# Nanobody substitutions against a PemK/MazF family toxin

The target was a type II toxin-antitoxin system toxin of the PemK/MazF family, from Betaproteobacteria. The site combined exposed strands with neighbouring loops and helices.

Target sequence: MYEAGSIVLIPFPFSDLSSSKRRPVLMLTTADARNDFIAMPLTSKPQPSPSLALTAGPLPEGGHLPLASWIKTDTAFSLSTTQVIKTLGRISEENRIYCVQQFCRYLRQGR

Starting nanobody: QVQLQESGGGLVQAGSSLRLACAATGSTSSVSYYGWYRQAPGKQRGMVAIIARDGDTDYADSVKGRFTISRDNAKNTVYLQMNSLKPEDTATYYCHANIWRRFHRIYYSDNYWGQGTQVTVSS

Co-folded model of the target and the binder:
Amino acid sequence: MYEAGSIVLIPFPFSDLSSSKRRPVLMLTTADARNDFIAMPLTSKPQPSPSLALTAGPLPEGGHLPLASWIKTDTAFSLSTTQVIKTLGRISEENRIYCVQQFCRYLRQGR
Amino acid sequence: QVQLQESGGGLVQAGSSLRLACAATGSTSSVSYYGWYRQAPGKQRGMVAIIARDGDTDYADSVKGRFTISRDNAKNTVYLQMNSLKPEDTATYYCHANIWRRFHRIYYSDNYWGQGTQVTVSS
Repeated sequence: MYEAGSIVLIPFPFSDLSSSKRRPVLMLTTADARNDFIAMPLTSKPQPSPSLALTAGPLPEGGHLPLASWIKTDTAFSLSTTQVIKTLGRISEENRIYCVQQFCRYLRQGR
Repeated sequence: QVQLQESGGGLVQAGSSLRLACAATGSTSSVSYYGWYRQAPGKQRGMVAIIARDGDTDYADSVKGRFTISRDNAKNTVYLQMNSLKPEDTATYYCHANIWRRFHRIYYSDNYWGQGTQVTVSS
């Protein structure tokens, strides 16, 4: 059920990332044998680079995004599938790969 | 770092109420939120209710209006009041504690679980 590229809702990690108590995150990986996955946060606040903007509405691989959002591609979460409240939908494989590449670029800069 | 012990499970008839308790010990001041999760045979463990440090709560749709999560900060105990129980509520109920941690741009959590308490609702 939880595939890489899925956008899922989790309990909020920090109030400064969003005004919402439930936070959407993009799954960069599927769950491993311990039910853990790597994710990036979404926010409804416009973000400068590195980020990926998503429009509200239907998602390419199914589901629906209720608000225009930005994926923060310099920020990573390590999460368990047990923390997932619900699945909103799934982005394209192209966009998932783009997010991975942006994070790798960020890491390569050594900042 | 956090130990959780559930109590209060049992066998009850449909329409009955039960109150689960979860005693937390250890690094409890660091806990970001507590939750109750449940797992029926052949199903994945799923969220039932969570309560954040600020007292805000959230519930699975299937239990909204019937279940109430609360906590007593002085006793480090989290409760789940379960009213109007149905056979589909039958599951092992697990107490959960989450501690959010951050290192620069990397966020992760430590998740702690109790051993579980069985709730069985007969028709």

Every structure and outcome described here was computed, not measured. Numbering runs sequentially along each chain, without an antibody scheme. Substitutions were always in the nanobody, and each candidate was compared with the parent, the best design up to that point.

## Asn111→Asp

Asn111 in CDR3 grazed the target's Gln83. With Asp there, the candidate ranked worse. The faint contact persisted, so the contacts did not explain the loss.

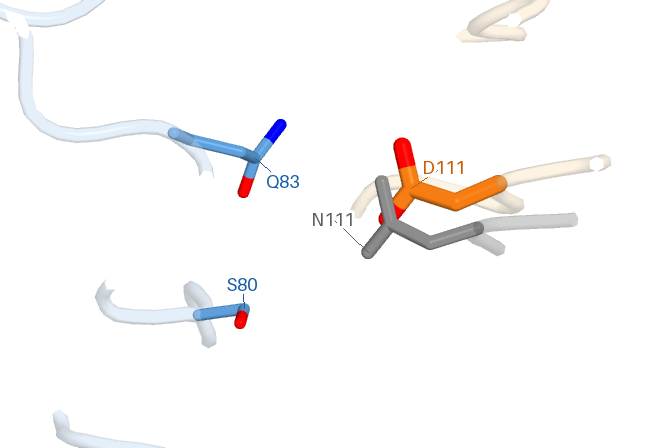
Asn111→Asp near target Ser80 and Gln83, with the old side chain gray, the new one orange and target residues blue. Throughout, dashed lines are the polar contacts of just the one model drawn; a bond that most other predictions lack is treated as absent in the text.

## Tyr108→Met

Tyr108 in CDR3 only brushed target Ser78. The predicted effect of Met was positive, and this candidate became the parent. Met108 made equally little contact, but the binder's Ser109 gained a backbone hydrogen bond with Ser78, and its Asn111 settled against target Gln83. The benefit was probably indirect, through better seating of CDR3.

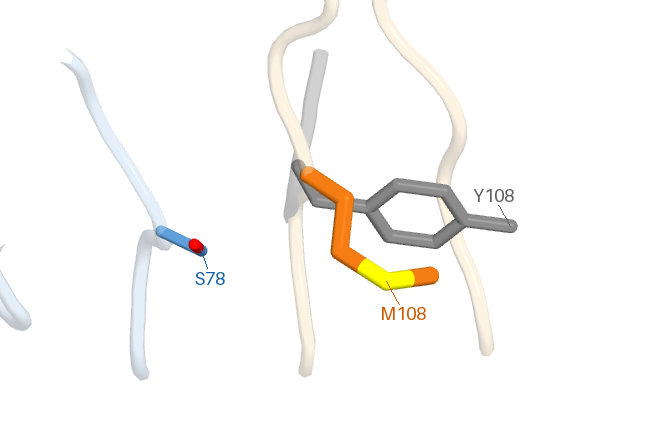
Tyr108→Met beside target Ser78.

## Tyr33→Val, Ile50→Thr, Tyr107→His

Tyr33 (CDR1) and Ile50 (CDR2) lay against target Pro11, with Tyr33 also reaching Pro13 and hydrogen-bonding to Gln83. Tyr107 (CDR3) rested on target Thr75 and Phe77 and made backbone bonds with Ala76 and Ser78. The candidate ranked far worse. No reliable binding geometry emerged, perhaps because smaller or more polar residues covered the nonpolar surface poorly.

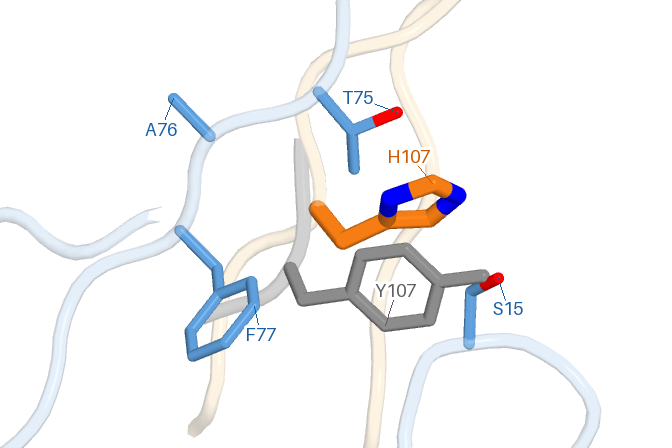
Tyr107→His near target Thr75, Ala76 and Phe77.

## Asp54→Glu, Ile106→Phe, Tyr107→Phe

Asp54 (CDR2) had no steady partner, Ile106 (CDR3) skimmed target Ala76 and Phe103, and Tyr107 lay on Thr75 and Phe77. This combination underperformed in silico. Glu54 found no partner either, Phe106 made fuller contact, and Phe107 kept the tyrosine's interactions, leaving the decline unexplained.

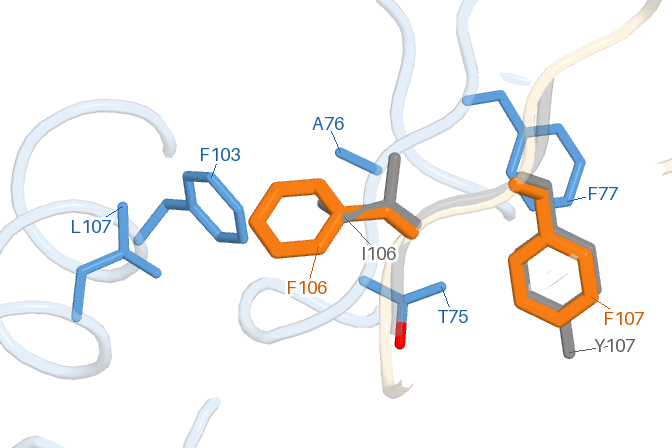
Tyr107→Phe and Ile106→Phe near target Thr75, Phe77 and Phe103.

## Asn98→Val, Ile106→Trp, Tyr107→Gln

In CDR3, Asn98 lightly touched target Gln83 and Ile106 skimmed Phe103, while Tyr107 covered Phe77. The predicted effect was strongly negative. The nanobody could not be placed confidently; losing the ring at 107 or crowding position 106 may have contributed.

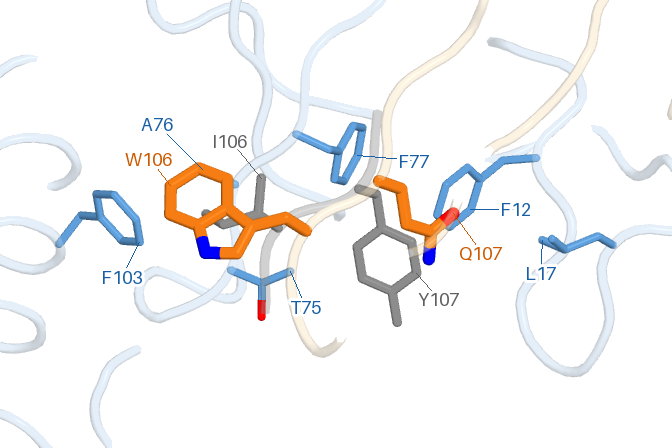
Tyr107→Gln and Ile106→Trp near target Ala76, Phe77 and Phe103.

## Tyr33→Trp, Arg105→Asn, Ser109→Leu

Tyr33 and Ser109 both hydrogen-bonded to target Gln83, and Arg105 (CDR3) formed a salt bridge with target Asp74. The candidate was predicted to bind far more weakly. Its placement was uncertain, plausibly because both hydroxyls and the positive charge disappeared together.

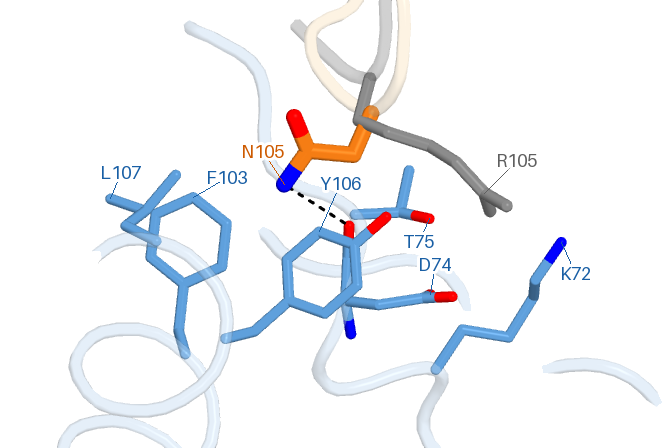
Arg105→Asn near target Lys72, Asp74 and Tyr106.

## Asp56→Phe, Asp58→Leu, Arg105→Lys

In CDR2, Asp56 leaned on target Lys21 and Asp58 formed a salt bridge with Arg22. Arg105 paired with target Asp74. The candidate outperformed the parent in silico and replaced it. Phe56 and Leu58 lay against Lys21 and Arg22 respectively, Lys105 kept the Asp74 bridge, and the binder's Asp54 gained one with Lys21. Nonpolar contact with the long stems of these basic residues may have helped, though no substitution was isolated.

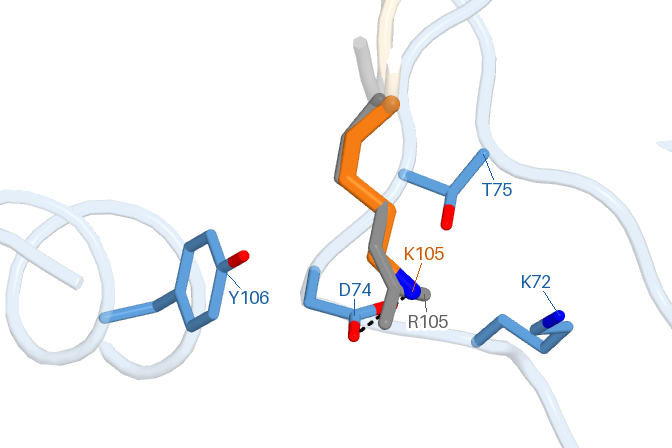
Arg105→Lys near target Lys72, Asp74 and Tyr106.

## Ser32→Asn, Phe56→Asp, Trp100→Met

Ser32 (CDR1) grazed target Pro13 and Phe14, and Phe56 touched Lys21. Trp100 (CDR3) spanned target Ile10, Phe12, Pro13, Phe14, Phe77 and Leu79. Together the substitutions were predicted to improve binding, and they were carried forward.

Met100 retained only Phe14 and Leu79. Asn32 hydrogen-bonded to the backbone of target Phe12, which now also met the binder's Tyr33, Ile50, Ala52 and Asp56. The restored Asp56 took over the Lys21 salt bridge from Asp54. A slimmer residue at 100 may have freed Phe12 to nestle between CDR1 and CDR2, but the gain belonged to the set.

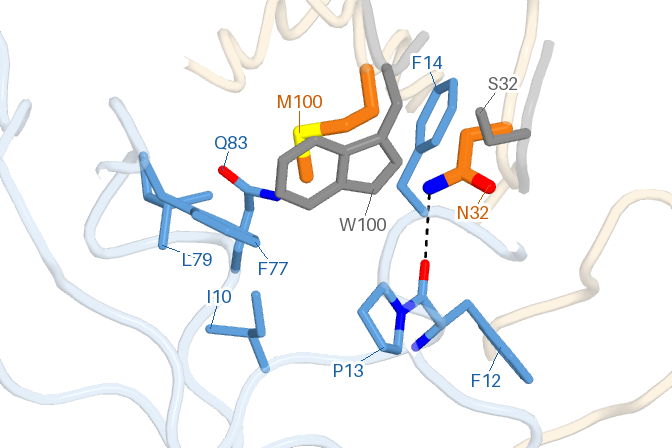
Trp100→Met and Ser32→Asn around target Phe12, Pro13, Phe14 and Leu79.

## Leu58→Asp

Leu58 contacted target Pro11, Phe12, Lys21 and Arg22. Reverting it was predicted to impair binding. Asp58 recovered the Arg22 salt bridge but lost Pro11 and Phe12, and the binder's Asn32, Tyr33 and Ile50 also let go of Phe12. Enclosing that ring apparently mattered more than the ion pair.

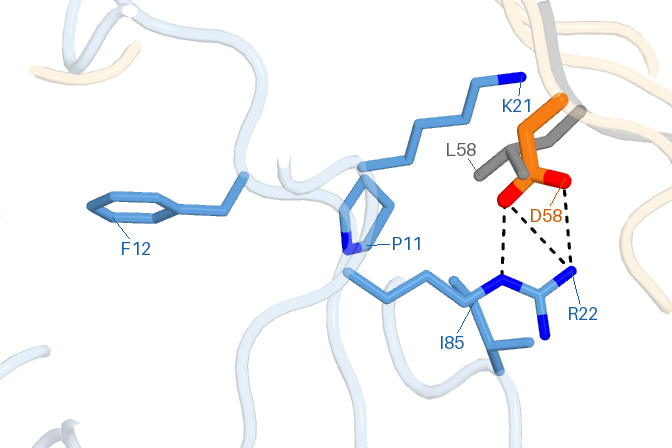
Leu58→Asp near target Pro11, Phe12, Lys21 and Arg22.

## Tyr33→Leu, Thr57→Asp, Asn111→Asp

Tyr33 covered target Pro11 and Phe12, the backbone of Thr57 (CDR2) bonded to Lys21, and Asn111 hydrogen-bonded to Gln83. The candidate underperformed badly in silico. It had no dependable docked position. Asp111 had already been unfavorable alone, and losing the ring at 33 possibly added to the cost.

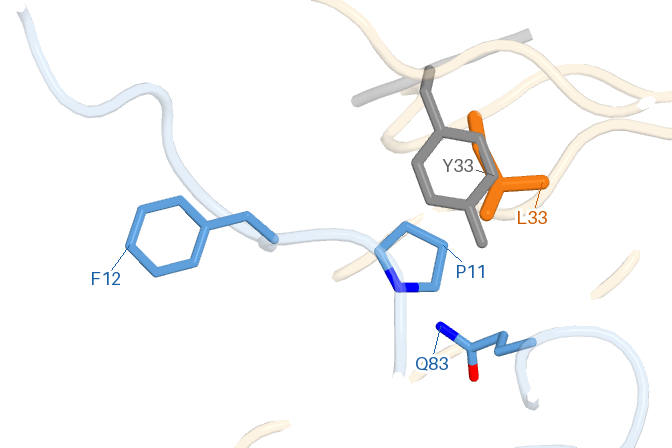
Tyr33→Leu near target Pro11, Phe12 and Gln83.

## Asn32→Lys, Tyr107→Trp, Asn111→Arg

Asn32 bonded to the target's Phe12 backbone and Asn111 to Gln83, while Tyr107 touched Phe14, Thr75 and Phe77. The result ranked far worse. Lys32 only skimmed the Phe12 loop, Trp107 lost Thr75, and Arg111 left Gln83 for Ser80 and a salt bridge with target Asp36. That bridge seemingly could not offset the lost hydrogen bonds and fit.

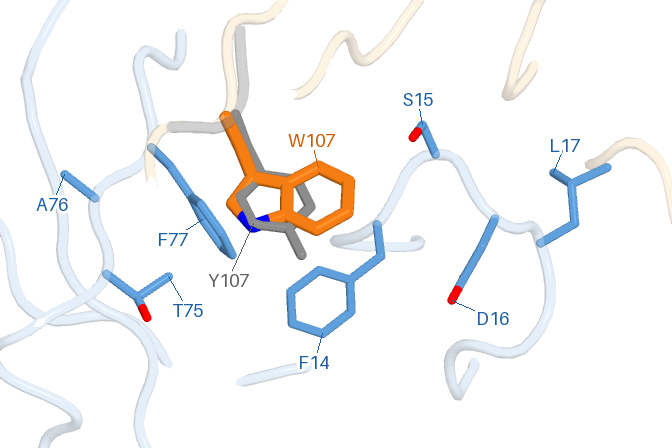
Tyr107→Trp near target Phe14, Thr75 and Phe77.

## Tyr33→Trp, Leu58→Ile, Tyr107→His

Tyr33 and Leu58 flanked target Phe12, and Tyr107 lay on Phe14, Thr75 and Phe77. Much weaker binding was predicted. Neither Trp33 nor Ile58 reached Phe12, the binder's Asn32, Ile50 and Ala52 lost it too, and His107 gave up Thr75. The pocket around Phe12 appeared sensitive to side-chain shape.

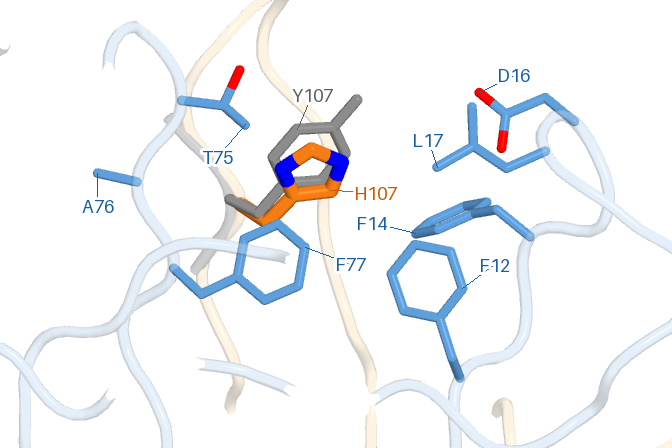
Tyr107→His near target Phe14, Thr75 and Phe77.

## Ile50→Phe, Leu58→Val, Asn98→Gln

Ile50 and Leu58 both touched target Pro11 and Phe12, while Asn98 grazed Gln83. The predicted effect was large and negative. The nanobody shifted, with Phe50 and Val58 meeting target Ser20 instead of Phe12, and Gln98 making only faint contacts. Enlarging one wall of the pocket and shortening another probably spoiled its fit.

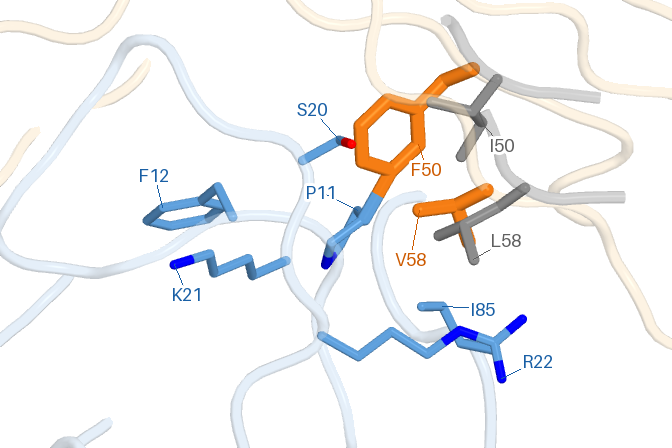
Leu58→Val and Ile50→Phe near target Pro11, Phe12, Ser20 and Arg22.

## Ile50→His, Ile106→Thr, Asn111→Gln

Ile50 sat against target Pro11 and Phe12, Ile106 skimmed Phe103, and Asn111 bonded to Gln83. This candidate ranked far below the parent. No trustworthy complex was modelled; a polar histidine in the nonpolar pocket was one possible cause.

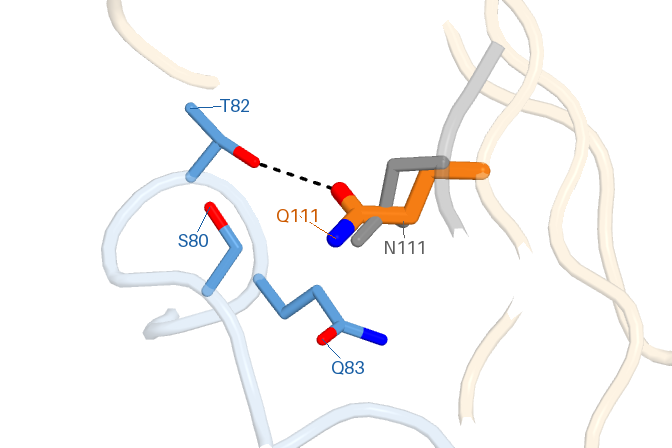
Asn111→Gln near target Ser80, Thr82 and Gln83.

## Asn32→His, Asn98→Trp, Tyr107→His

Asn32 held the target's Phe12 backbone, Asn98 brushed Gln83, and Tyr107 spanned Phe14, Thr75 and Phe77. The substitutions were predicted to impair binding severely. His32 had no steady partner, and His107 lost Phe14 and Thr75. Trp98 reached Phe12 while the binder's Ile50, Asp56 and Leu58 lost it, suggesting that the bulky ring disrupted the pocket.

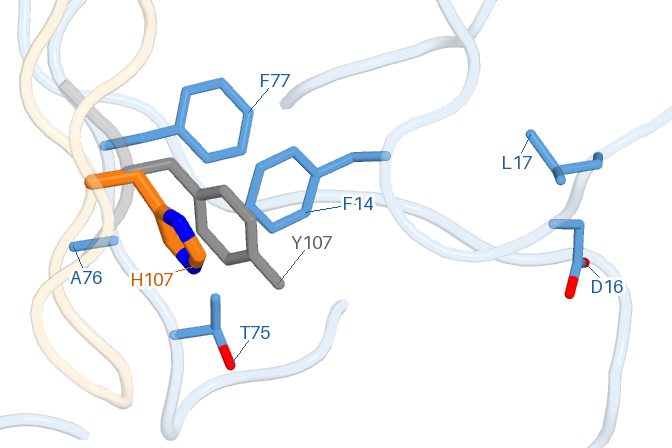
Tyr107→His near target Phe14, Ala76 and Phe77.

## Ile106→Leu

Ile106 made marginal contact with target Ala76 and Phe103. With Leu, the ranking was essentially unchanged, and the parent was kept. Leu106 touched the same residues just as lightly, as might be expected of a similar side chain at the rim.

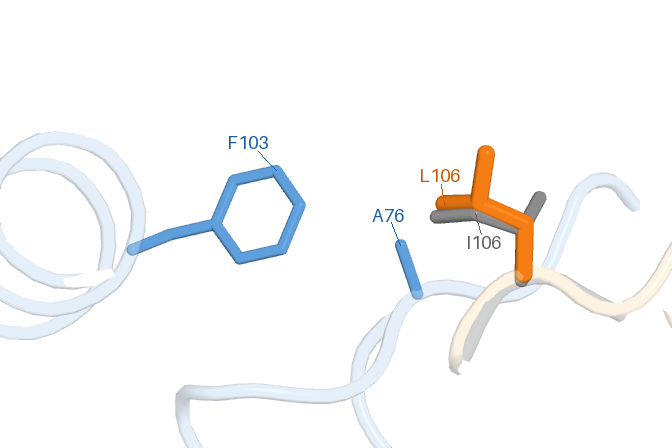
Ile106→Leu beside target Ala76 and Phe103.

## Tyr33→Thr, Arg102→Asp, Lys105→Glu

Tyr33 covered target Pro11 and Phe12. In CDR3, Arg102 lay on target Phe14 and paired with Asp16, while Lys105 paired with Asp74. The candidate ranked far worse. Its binding mode was unresolved, probably reflecting acids facing acids as well as the missing ring at 33.

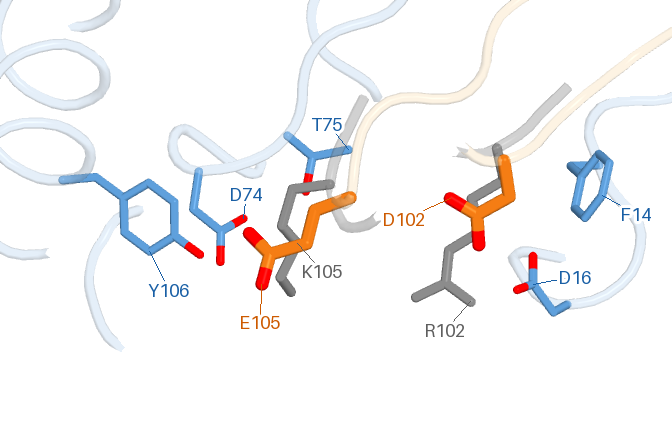
Lys105→Glu and Arg102→Asp, laid onto the parent's pose, near target Phe14, Asp16 and Asp74.

## The best design and what the predictions favored

The best design carried Ser32→Asn, Asp58→Leu, Trp100→Met, Arg105→Lys and Tyr108→Met. It ranked far better than the start, with a moderately confident predicted interface.

Final nanobody: QVQLQESGGGLVQAGSSLRLACAATGSTSSVNYYGWYRQAPGKQRGMVAIIARDGDTLYADSVKGRFTISRDNAKNTVYLQMNSLKPEDTATYYCHANIMRRFHKIYMSDNYWGQGTQVTVSS

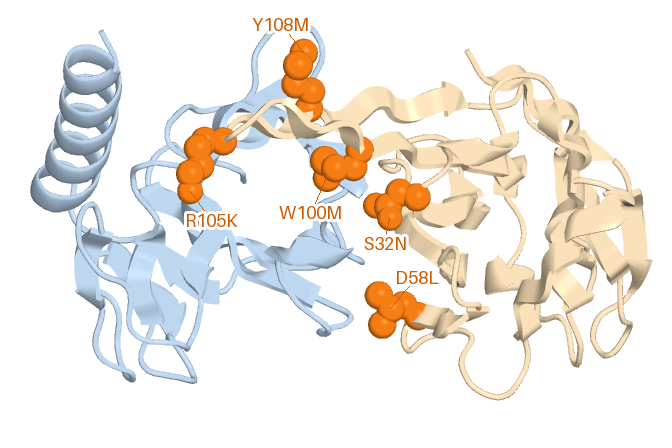
The final complex, with the target pale blue, the binder pale orange and side chains that differ from the start as orange spheres.

The predictions favored enclosing the target's Pro11 and Phe12 with the binder's Tyr33, Ile50 and Leu58, while Asn32 bonded to the Phe12 backbone and Met100 covered target Phe14 and Leu79. They also favored a CDR3 whose backbone paired with target Ala76 and Ser78, with Tyr107 over Phe77 and flexible Met at 108.

Around this core, the favored binder offered positive residues at 102 and 105 to target Asp16 and Asp74, Asp56 to Lys21, and small neutral polar residues at 109 and 111 to Gln83. Single substitutions argued against Asp at 58 or 111. Reversing the CDR3 charges or replacing Tyr33, Ile50 or Tyr107 also looked best avoided, although those changes were only tried in combination with others.